# Reshaping a Minibinder Against MliC

The starting design was a helical minibinder of 67 residues that lay against the loops of MliC, a membrane-bound inhibitor of c-type lysozyme from Enterobacterales. All structures and effects described here were predicted by modelling, and none was tested experimentally.

Target sequence: MKKMLLAVLALGLTGCVNPYNYREDQKPEALFSTSRDASDVQQCILAAWQNTPLMSAILQQKTGMYYSVLASGDNVDVYSDNGRTLIKFYSLRGSLDITNGKEKRISGIKSCL

Starting binder: SSFLFRSFLRIFRSMSAREQLRVLEILARIYREIKKNAPPGDKVAEKILEFIERAVEVGIYILYNEQ

A model of the two together, with the target as the first chain:
């Protein structure tokens, strides 16, 4: 009985997904660069993703040097590096991406470069 | 939204995150099989594919934001 109870508790504590640790846990899905200012690029991406939200709330965030746009596991970081603006796109969609959601997110980013 | 879609969401939200992920993986597989095998213009297949598209997009949102 105690071993079954411990197994149930262990299962209950595993498998949590944290969409806010994406920089640490994921490899970027795509990389971009531009001469545009990082904050301007973030605002442009925010608007582009709001026009094609894919059933998600589209949020903006500033974390240290990162100007970010967050869309439920589709996350983009925009930051300045040596006079250039770099952009890293991350996505948890994987094999669930049956509607070309990653391509739609990337299209929005590309429209802002 | 349809009664069927709302019923799906109610059931889906009651699942654990691991169960939710498994359901979405199954739906994605079914979607790809129908897309591959259905003849062009099959209206029943089109409706099933539309339902699965909505279910998977909203399901991804629920899985990664609502726990």
């Amino acid at each position: 009985m105690k071993k079954m109870l411990l197994a149930v508790l262990a299962l209950g504590l595993t498998g949590c997904v944290n969409p806010y640790n994406y920089r640490e846990d994921q490899k970027p899905e795509a990389l971009f660069s531009t001469s545009r200012d990082a904050s301007d690029v973030q605002q442009c991406i925010l608007a582009a993703w709001q026009n094609t939200p894919l059933m998600s709330a589209i949020l903006q965030q500033k974390t240290g040097m990162y100007y970010s746009v967050l869309a439920s596991g589709d996350n983009v970081d925009v930051y300045s590096d040596n006079g250039r603006t770099l952009i890293k796109f991350y996505s948890l969609r994987g094999s669930l991406d049956i509607t070309n959601g990653k391509e739609k997110r990337i299209s929005g980013i590309k429209s802002c470069l | 939204s349809s009664f069927l879609f709302r019923s799906f969401l109610r059931i889906f939200r009651s699942m654990s995150a691991r169960e939710q992920l498994r359901v979405l993986e199954i739906l994605a597989r079914i979607y790809r099989e129908i897309k591959k095998n259905a003849p062009p213009g099959d209206k029943v297949a089109e409706k099933i594919l539309e339902f699965i598209e909505r279910a998977v997009e909203v399901g991804i949102y629920i899985l990664y934001n609502e726990q």

The binder's second helix met target residues Ser95, Leu96 and Ile98. Its third helix reached from Thr99 and Met55 to Ser72, Leu92 and Val17 of the target. Each mutant was made from, and compared with, the best design so far, called the baseline. Replacements always refer to the binder.

## Mutant 1: Leu21Asp/Arg32Leu

Leu21 grazed target Leu96, and Arg32 hydrogen-bonded to the backbone of target Ser95. With both replaced, the binder was predicted to end up binding far worse. No reliable complex emerged. Leucine's side chain cannot donate a hydrogen bond, and aspartate put charge near a nonpolar group, so either could have been responsible.

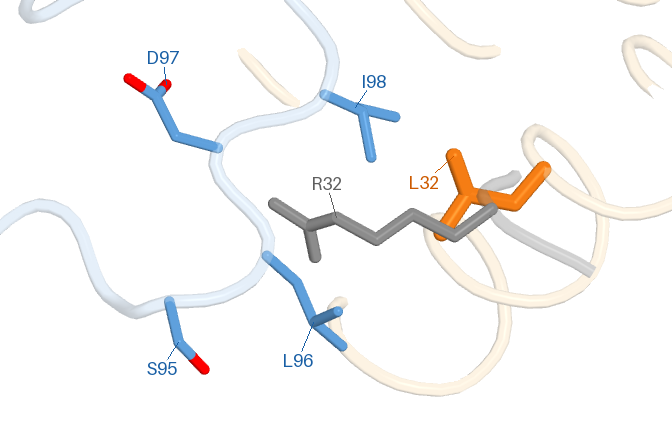
Arg32Leu near target Ser95, Leu96, Asp97 and Ile98, with the old side chain gray, the new one orange and target residues blue. Dashes in these pictures mark polar contacts in a single prediction; the description keeps to bonds found in a majority of the models.

## Mutant 2: Glu25Val/Glu53Gln/Glu57Lys/Val58Thr

Glu25 brushed target Leu96, Glu53 rested on Thr99, and Val58 on Met55. Glu57 touched Met55, hydrogen-bonded to Thr99 and formed a salt bridge with Arg93, although it also lay near the like-charged Asp97. The predicted binding call was a large loss. The binder's position became uncertain, plausibly in part because Lys57 would repel target Arg93.

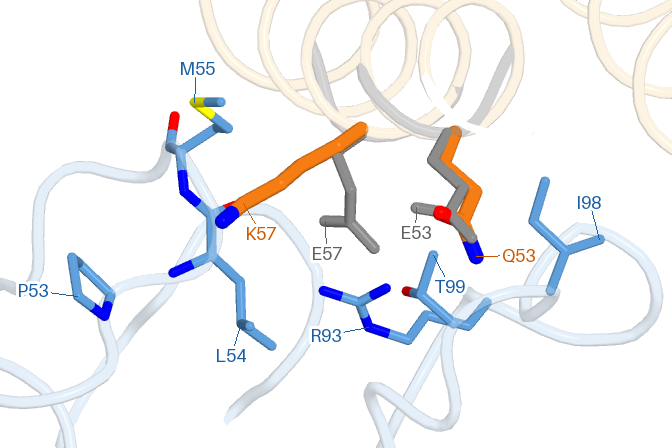
Glu57Lys and Glu53Gln laid onto the baseline pose, near target Met55, Arg93 and Thr99.

## Mutant 3: Val56Thr/Gln67Ala

Val56 lay against target Ile98, while the terminal Gln67 had no lasting contact. Our calculations indicated that the pair disfavored complex formation. They gave no dependable placement. Threonine resembles valine in shape, but its hydroxyl may have been a poor neighbor for isoleucine.

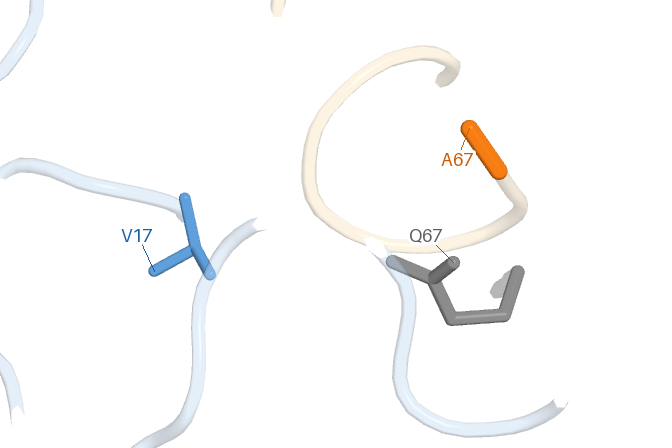
Gln67Ala, shown with target Val17.

## Mutant 4: Tyr31Ile/Glu53Asp/Tyr61Phe/Gln67Arg

Tyr31 leaned on target Ile98, Glu53 on Thr99 and Tyr61 on Ser72; Gln67 had no regular partner. This mutant came out binding much worse in the prediction. Its arrangement on MliC was unresolved. Shorter side chains at 31 and 53 may have fallen short of the target, and Phe61 offered Ser72 no polar group.

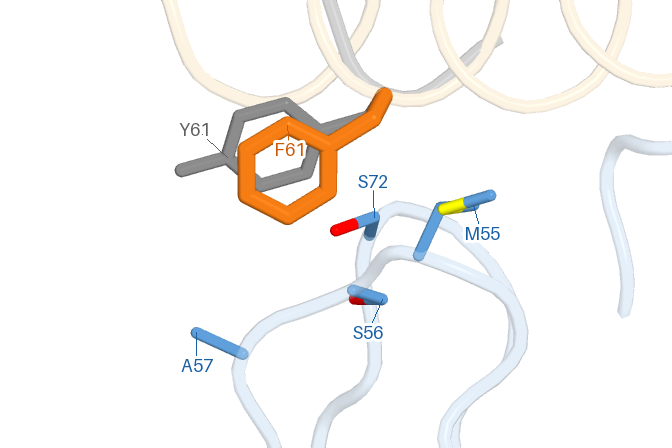
Tyr61Phe laid onto the baseline pose, near target Met55, Ser56, Ala57 and Ser72.

## Mutant 5: Ala28Arg/Val58Ile/Tyr64Phe/Asn65Ser

Ala28 lightly touched target Ser95 and Ile98, and Val58 met Met55. Tyr64 covered Val17 and Leu92, while Asn65 sat against Ser72 and hydrogen-bonded to it. The computed verdict on binding was a steep loss. No trustworthy structure resulted. Arginine may have crowded the space alanine had occupied, though the other replacements could also have contributed.

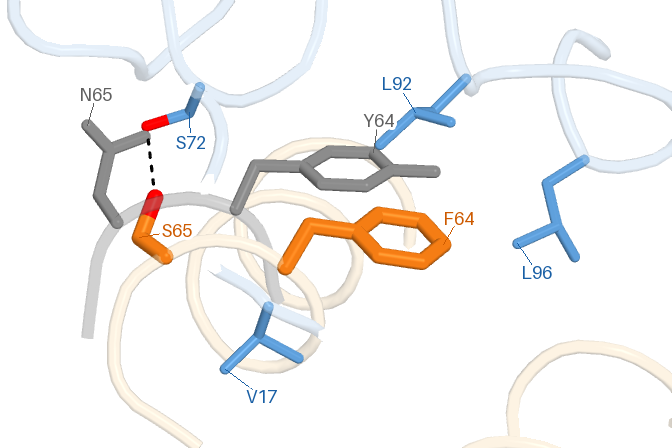
Tyr64Phe and Asn65Ser near target Val17, Ser72, Leu92 and Leu96.

## Mutant 6: Arg18Tyr/Arg32Val

Arg18 made no consistent contact, whereas Arg32 bonded to the target's Ser95 backbone. The calculations indicated that these replacements strongly disfavored the complex. The binder could not be placed with confidence. As in mutant 1, a nonpolar residue at 32 had probably cost it a useful hydrogen bond.

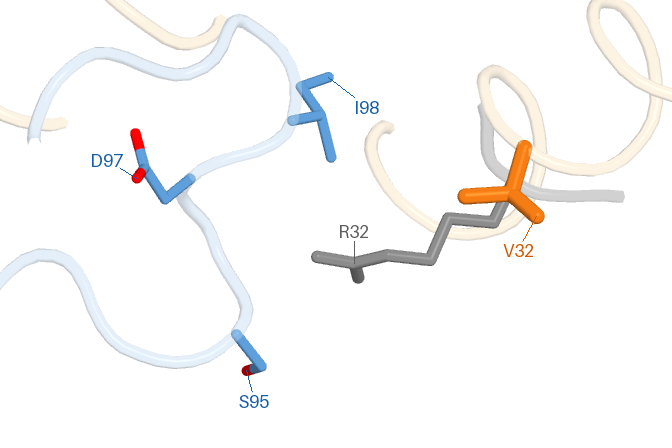
Arg32Val near target Ser95, Asp97 and Ile98.

## Mutant 7: Ile60Met/Tyr64Lys

Ile60 rested on target Leu96, and Tyr64 on Val17 and Leu92. As for this pair, the modelled binder ended up binding far worse. Its docking was again unreliable. Exchanging a broad ring for a flexible, charged chain beside nonpolar residues was a plausible cause, although the two replacements were not separated.

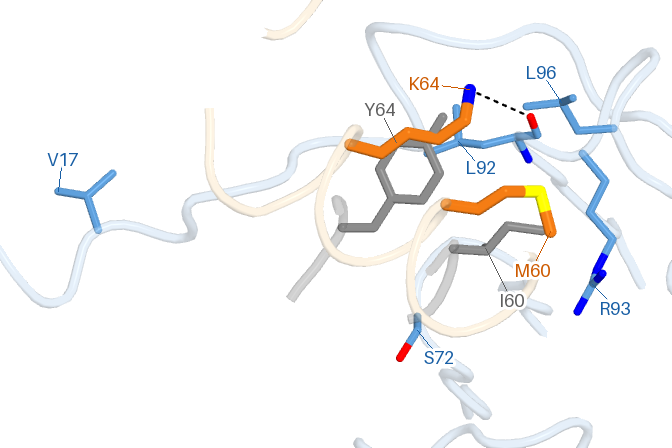
Tyr64Lys and Ile60Met near target Val17, Leu92, Arg93 and Leu96.

## Mutant 8: Leu24Val/Arg32Phe

Leu24 contacted target Leu96, and Arg32 supplied the hydrogen bond to Ser95. The predicted call against the target was a heavy loss of binding. No well-defined complex formed in the model. Valine may have been too short to reach Leu96, and phenylalanine offered bulk without arginine's donor groups.

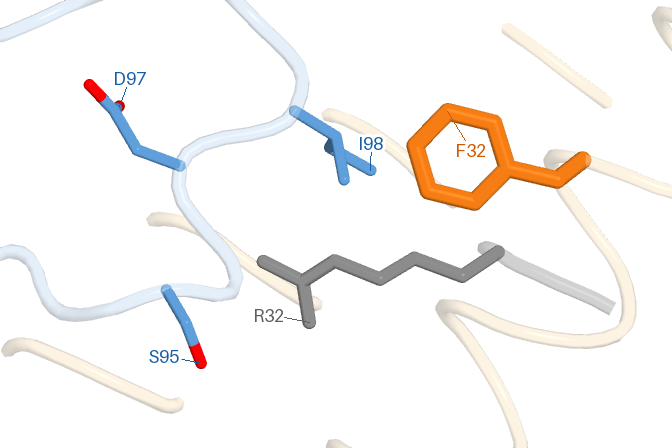
Arg32Phe near target Ser95, Asp97 and Ile98.

## Mutant 9: Ile60Met/Tyr61His

Ile60 lay against target Leu96, and Tyr61 against Ser72. Our calculations indicated that this combination strongly favored complex formation, and it became the baseline.

Met60 kept the Leu96 contact and also reached target Arg93. His61 stayed against Ser72 and hydrogen-bonded to it, while binder Asn65 lost its bond and close contact there. Methionine's flexible chain probably suited the space between Leu96 and Arg93, and histidine may have placed a polar group better than the longer tyrosine. Neither replacement was tested alone, but Met60 also appeared in mutant 7, which cast further suspicion on Lys64.

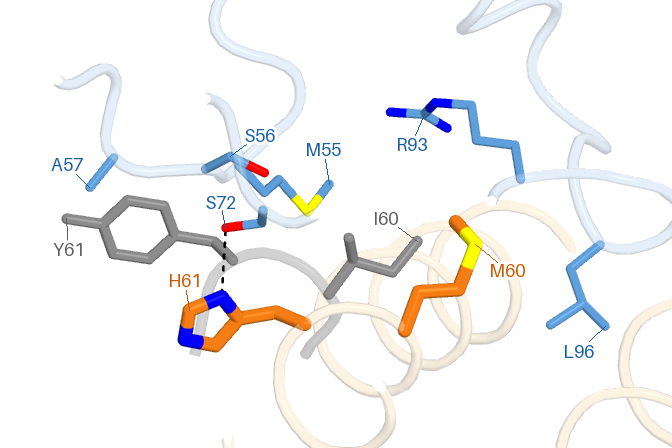
Tyr61His and Ile60Met near target Met55, Ser72, Arg93 and Leu96.

## Mutant 10: Leu21Ser/Glu53Ile

Leu21 skimmed target Leu96, and Glu53 lay on Thr99. With these replacements, the binder was expected to bind worse. Ile53 still touched Thr99, but Ser21 had no stable contact and binder Met60 no longer rested on target Arg93. Thinner packing around Leu96 and Arg93 may have accounted for the decline.

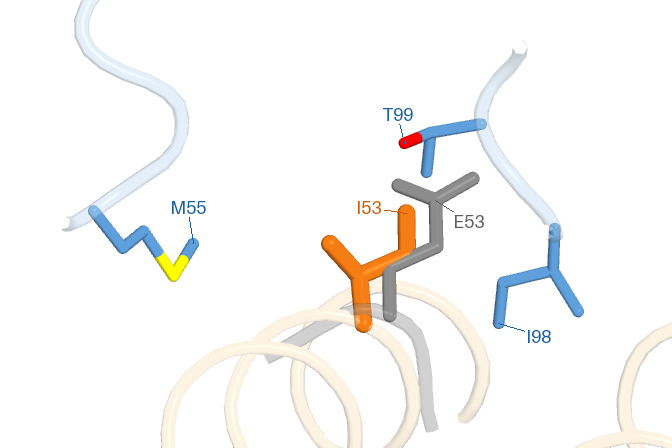
Glu53Ile near target Met55, Ile98 and Thr99.

## Mutant 11: Leu24Glu/Glu25Gln/Arg32Ala/Met60Leu

Leu24 and, more faintly, Glu25 touched target Leu96. Arg32 bonded to Ser95, and Met60 spanned Arg93 and Leu96. The computed binding call was a large loss. The model found no convincing arrangement. Likely liabilities included a charge beside Leu96, the missing donor at 32 and shorter reach at 60.

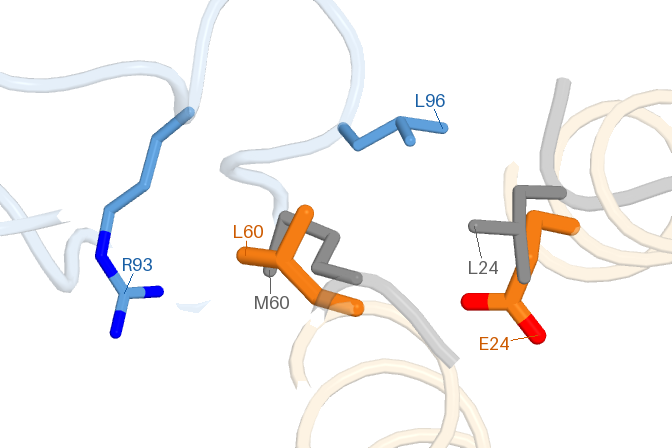
Met60Leu and Leu24Glu near target Arg93 and Leu96.

## Mutant 12: Tyr31Phe/Glu57Gln

Tyr31 contacted target Ile98, while Glu57 engaged Met55, Thr99 and, through its salt bridge, Arg93. The calculations showed complex formation to be strongly disfavored.

Phe31 still touched Ile98, and Gln57 kept both the Met55 contact and the Thr99 hydrogen bond, but the salt bridge was gone. Elsewhere, binder Ala28 settled against target Leu96. At target Ser72, Tyr64 gained contact and Asn65 regained its hydrogen bond, while His61 lost its packing. Together with mutant 2, this suggested that negative charge at 57 mattered, although the loss of Tyr31's hydroxyl could not be excluded as a cause.

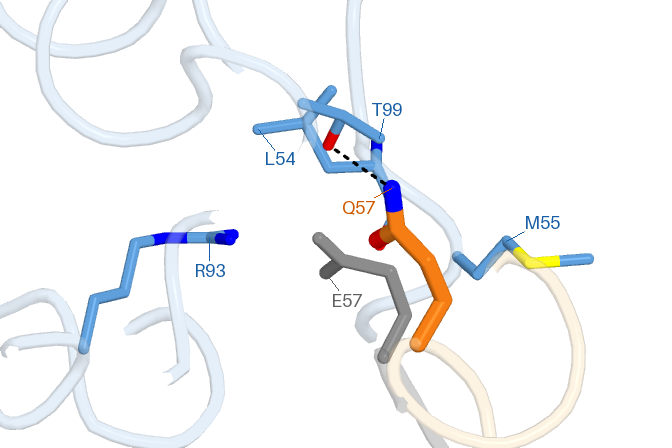
Glu57Gln near target Leu54, Met55, Arg93 and Thr99.

## Mutant 13: Leu21Tyr/Ala28Met/Tyr31Trp/Arg54Lys

Leu21 grazed target Leu96, and Ala28 sat at the edge of Ser95, Leu96 and Ile98. Tyr31 met Ile98, and Arg54 lay against Met55. This binder ended up with much poorer predicted binding. Its placement was uncertain, perhaps because the larger side chains on the second helix held it away from the target loop.

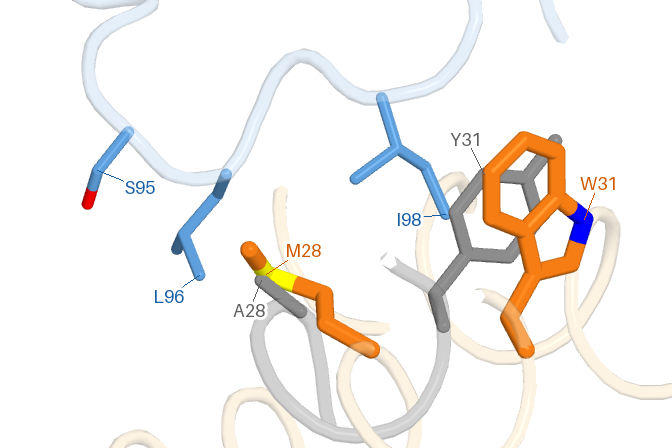
Ala28Met and Tyr31Trp near target Ser95, Leu96 and Ile98.

## Mutant 14: Ala28Leu/Tyr31Leu/Arg32Val/Tyr64Phe

Ala28, Tyr31 and Arg32 faced the target loop from Ser95 to Ile98, and Tyr64 leaned on target Leu92. The modelled call was a severe loss of binding. No credible complex was obtained. Added bulk at 28 and the removal of polar groups at 31, 32 and 64 were all possible causes.

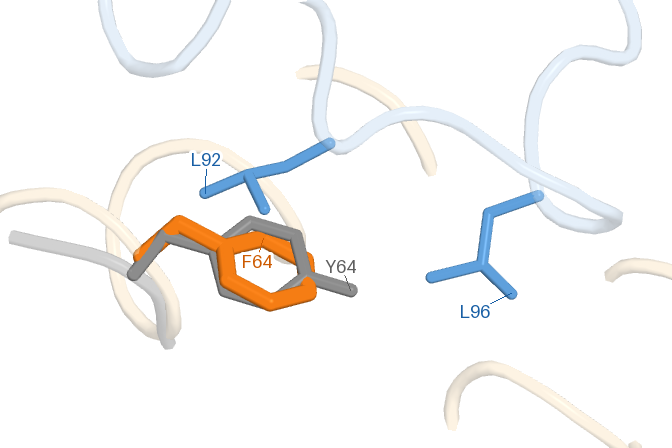
Tyr64Phe laid onto the baseline pose, near target Leu92 and Leu96.

## Mutant 15: Phe3Tyr/Arg6Gln/His61Thr/Asn65Met

Phe3 and Arg6, on the first helix, had no lasting target contacts. His61 touched and hydrogen-bonded to target Ser72, while Asn65 only brushed Pro19 and Ser72. Our calculations indicated that this set favored complex formation, and all four replacements entered the baseline.

Thr61 preserved both interactions with Ser72, and Met65 lay firmly against Pro19 and Ser72. Tyr3 and Gln6 remained off the interface. Methionine's longer, nonpolar chain meeting the proline ring was a likely source of the gain, though no mutant isolated it.

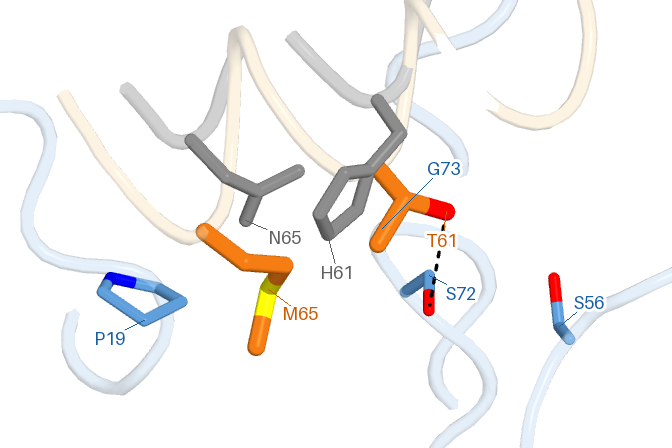
His61Thr and Asn65Met near target Pro19, Ser56, Ser72 and Gly73.

## Mutant 16: Phe12Leu/Arg54Gln

Phe12 had no regular target contact, and Arg54 rested on target Met55. The binder was predicted to bind about as well as before, so the baseline stood. Leu12 stayed clear of the target, and Gln54 still touched Met55, suggesting that this contact did not need a positive charge.

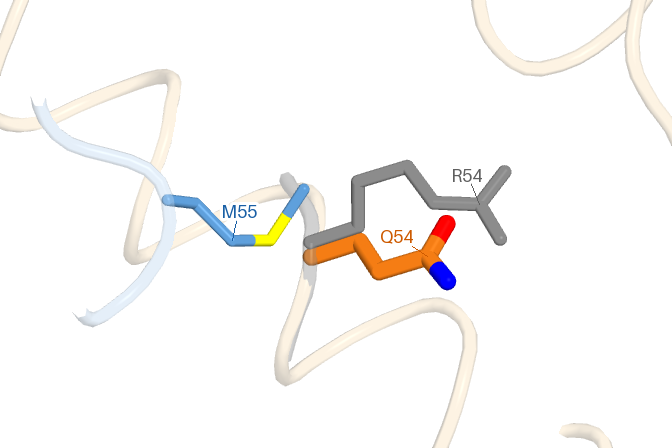
Arg54Gln beside target Met55.

## The final design

The best design was mutant 15, which carried Phe3Tyr/Arg6Gln/Ile60Met/Tyr61Thr/Asn65Met relative to the start. Its predicted binding was far better than the starting design's, and its interface was modelled with confidence.

Final binder: SSYLFQSFLRIFRSMSAREQLRVLEILARIYREIKKNAPPGDKVAEKILEFIERAVEVGMTILYMEQ

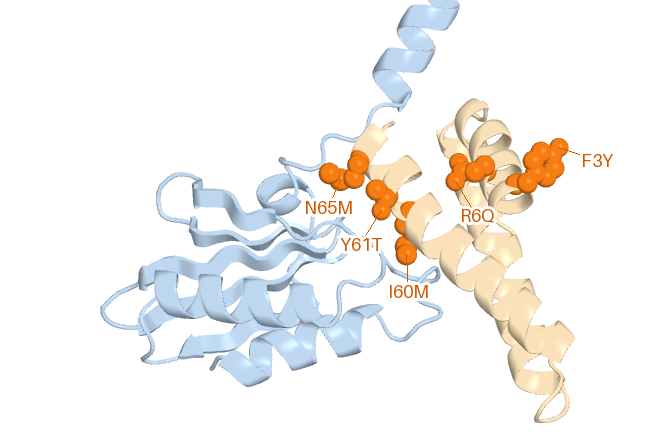
The final complex, with the target pale blue, the binder pale orange and side chains that differ from the start as orange spheres.

## What the predictions favored

The predictions favored nonpolar cover for the target's Leu96 and Ile98, supplied by binder Leu24, Met60, Tyr31 and Val56, with a small residue at 28. They also favored specific polar partners: Glu57 for target Arg93 and Thr99, Arg32 for the Ser95 backbone, and threonine or histidine at 61 for Ser72.

Around these, flexible methionines at 60 and 65 reached target Arg93 and Pro19, respectively. Tyr64 both touched target Leu92 and, in the final design, hydrogen-bonded to its backbone. Glu53 rested on target Thr99, and either arginine or glutamine at 54 served against Met55.

The changes to avoid were removing or reversing the charge at 57, making 32 nonpolar, enlarging 28, replacing the tyrosines at 31 and 64, and putting charge or polarity at 21, 24 or 56. Because every mutant combined replacements, these preferences remained inferences about individual positions.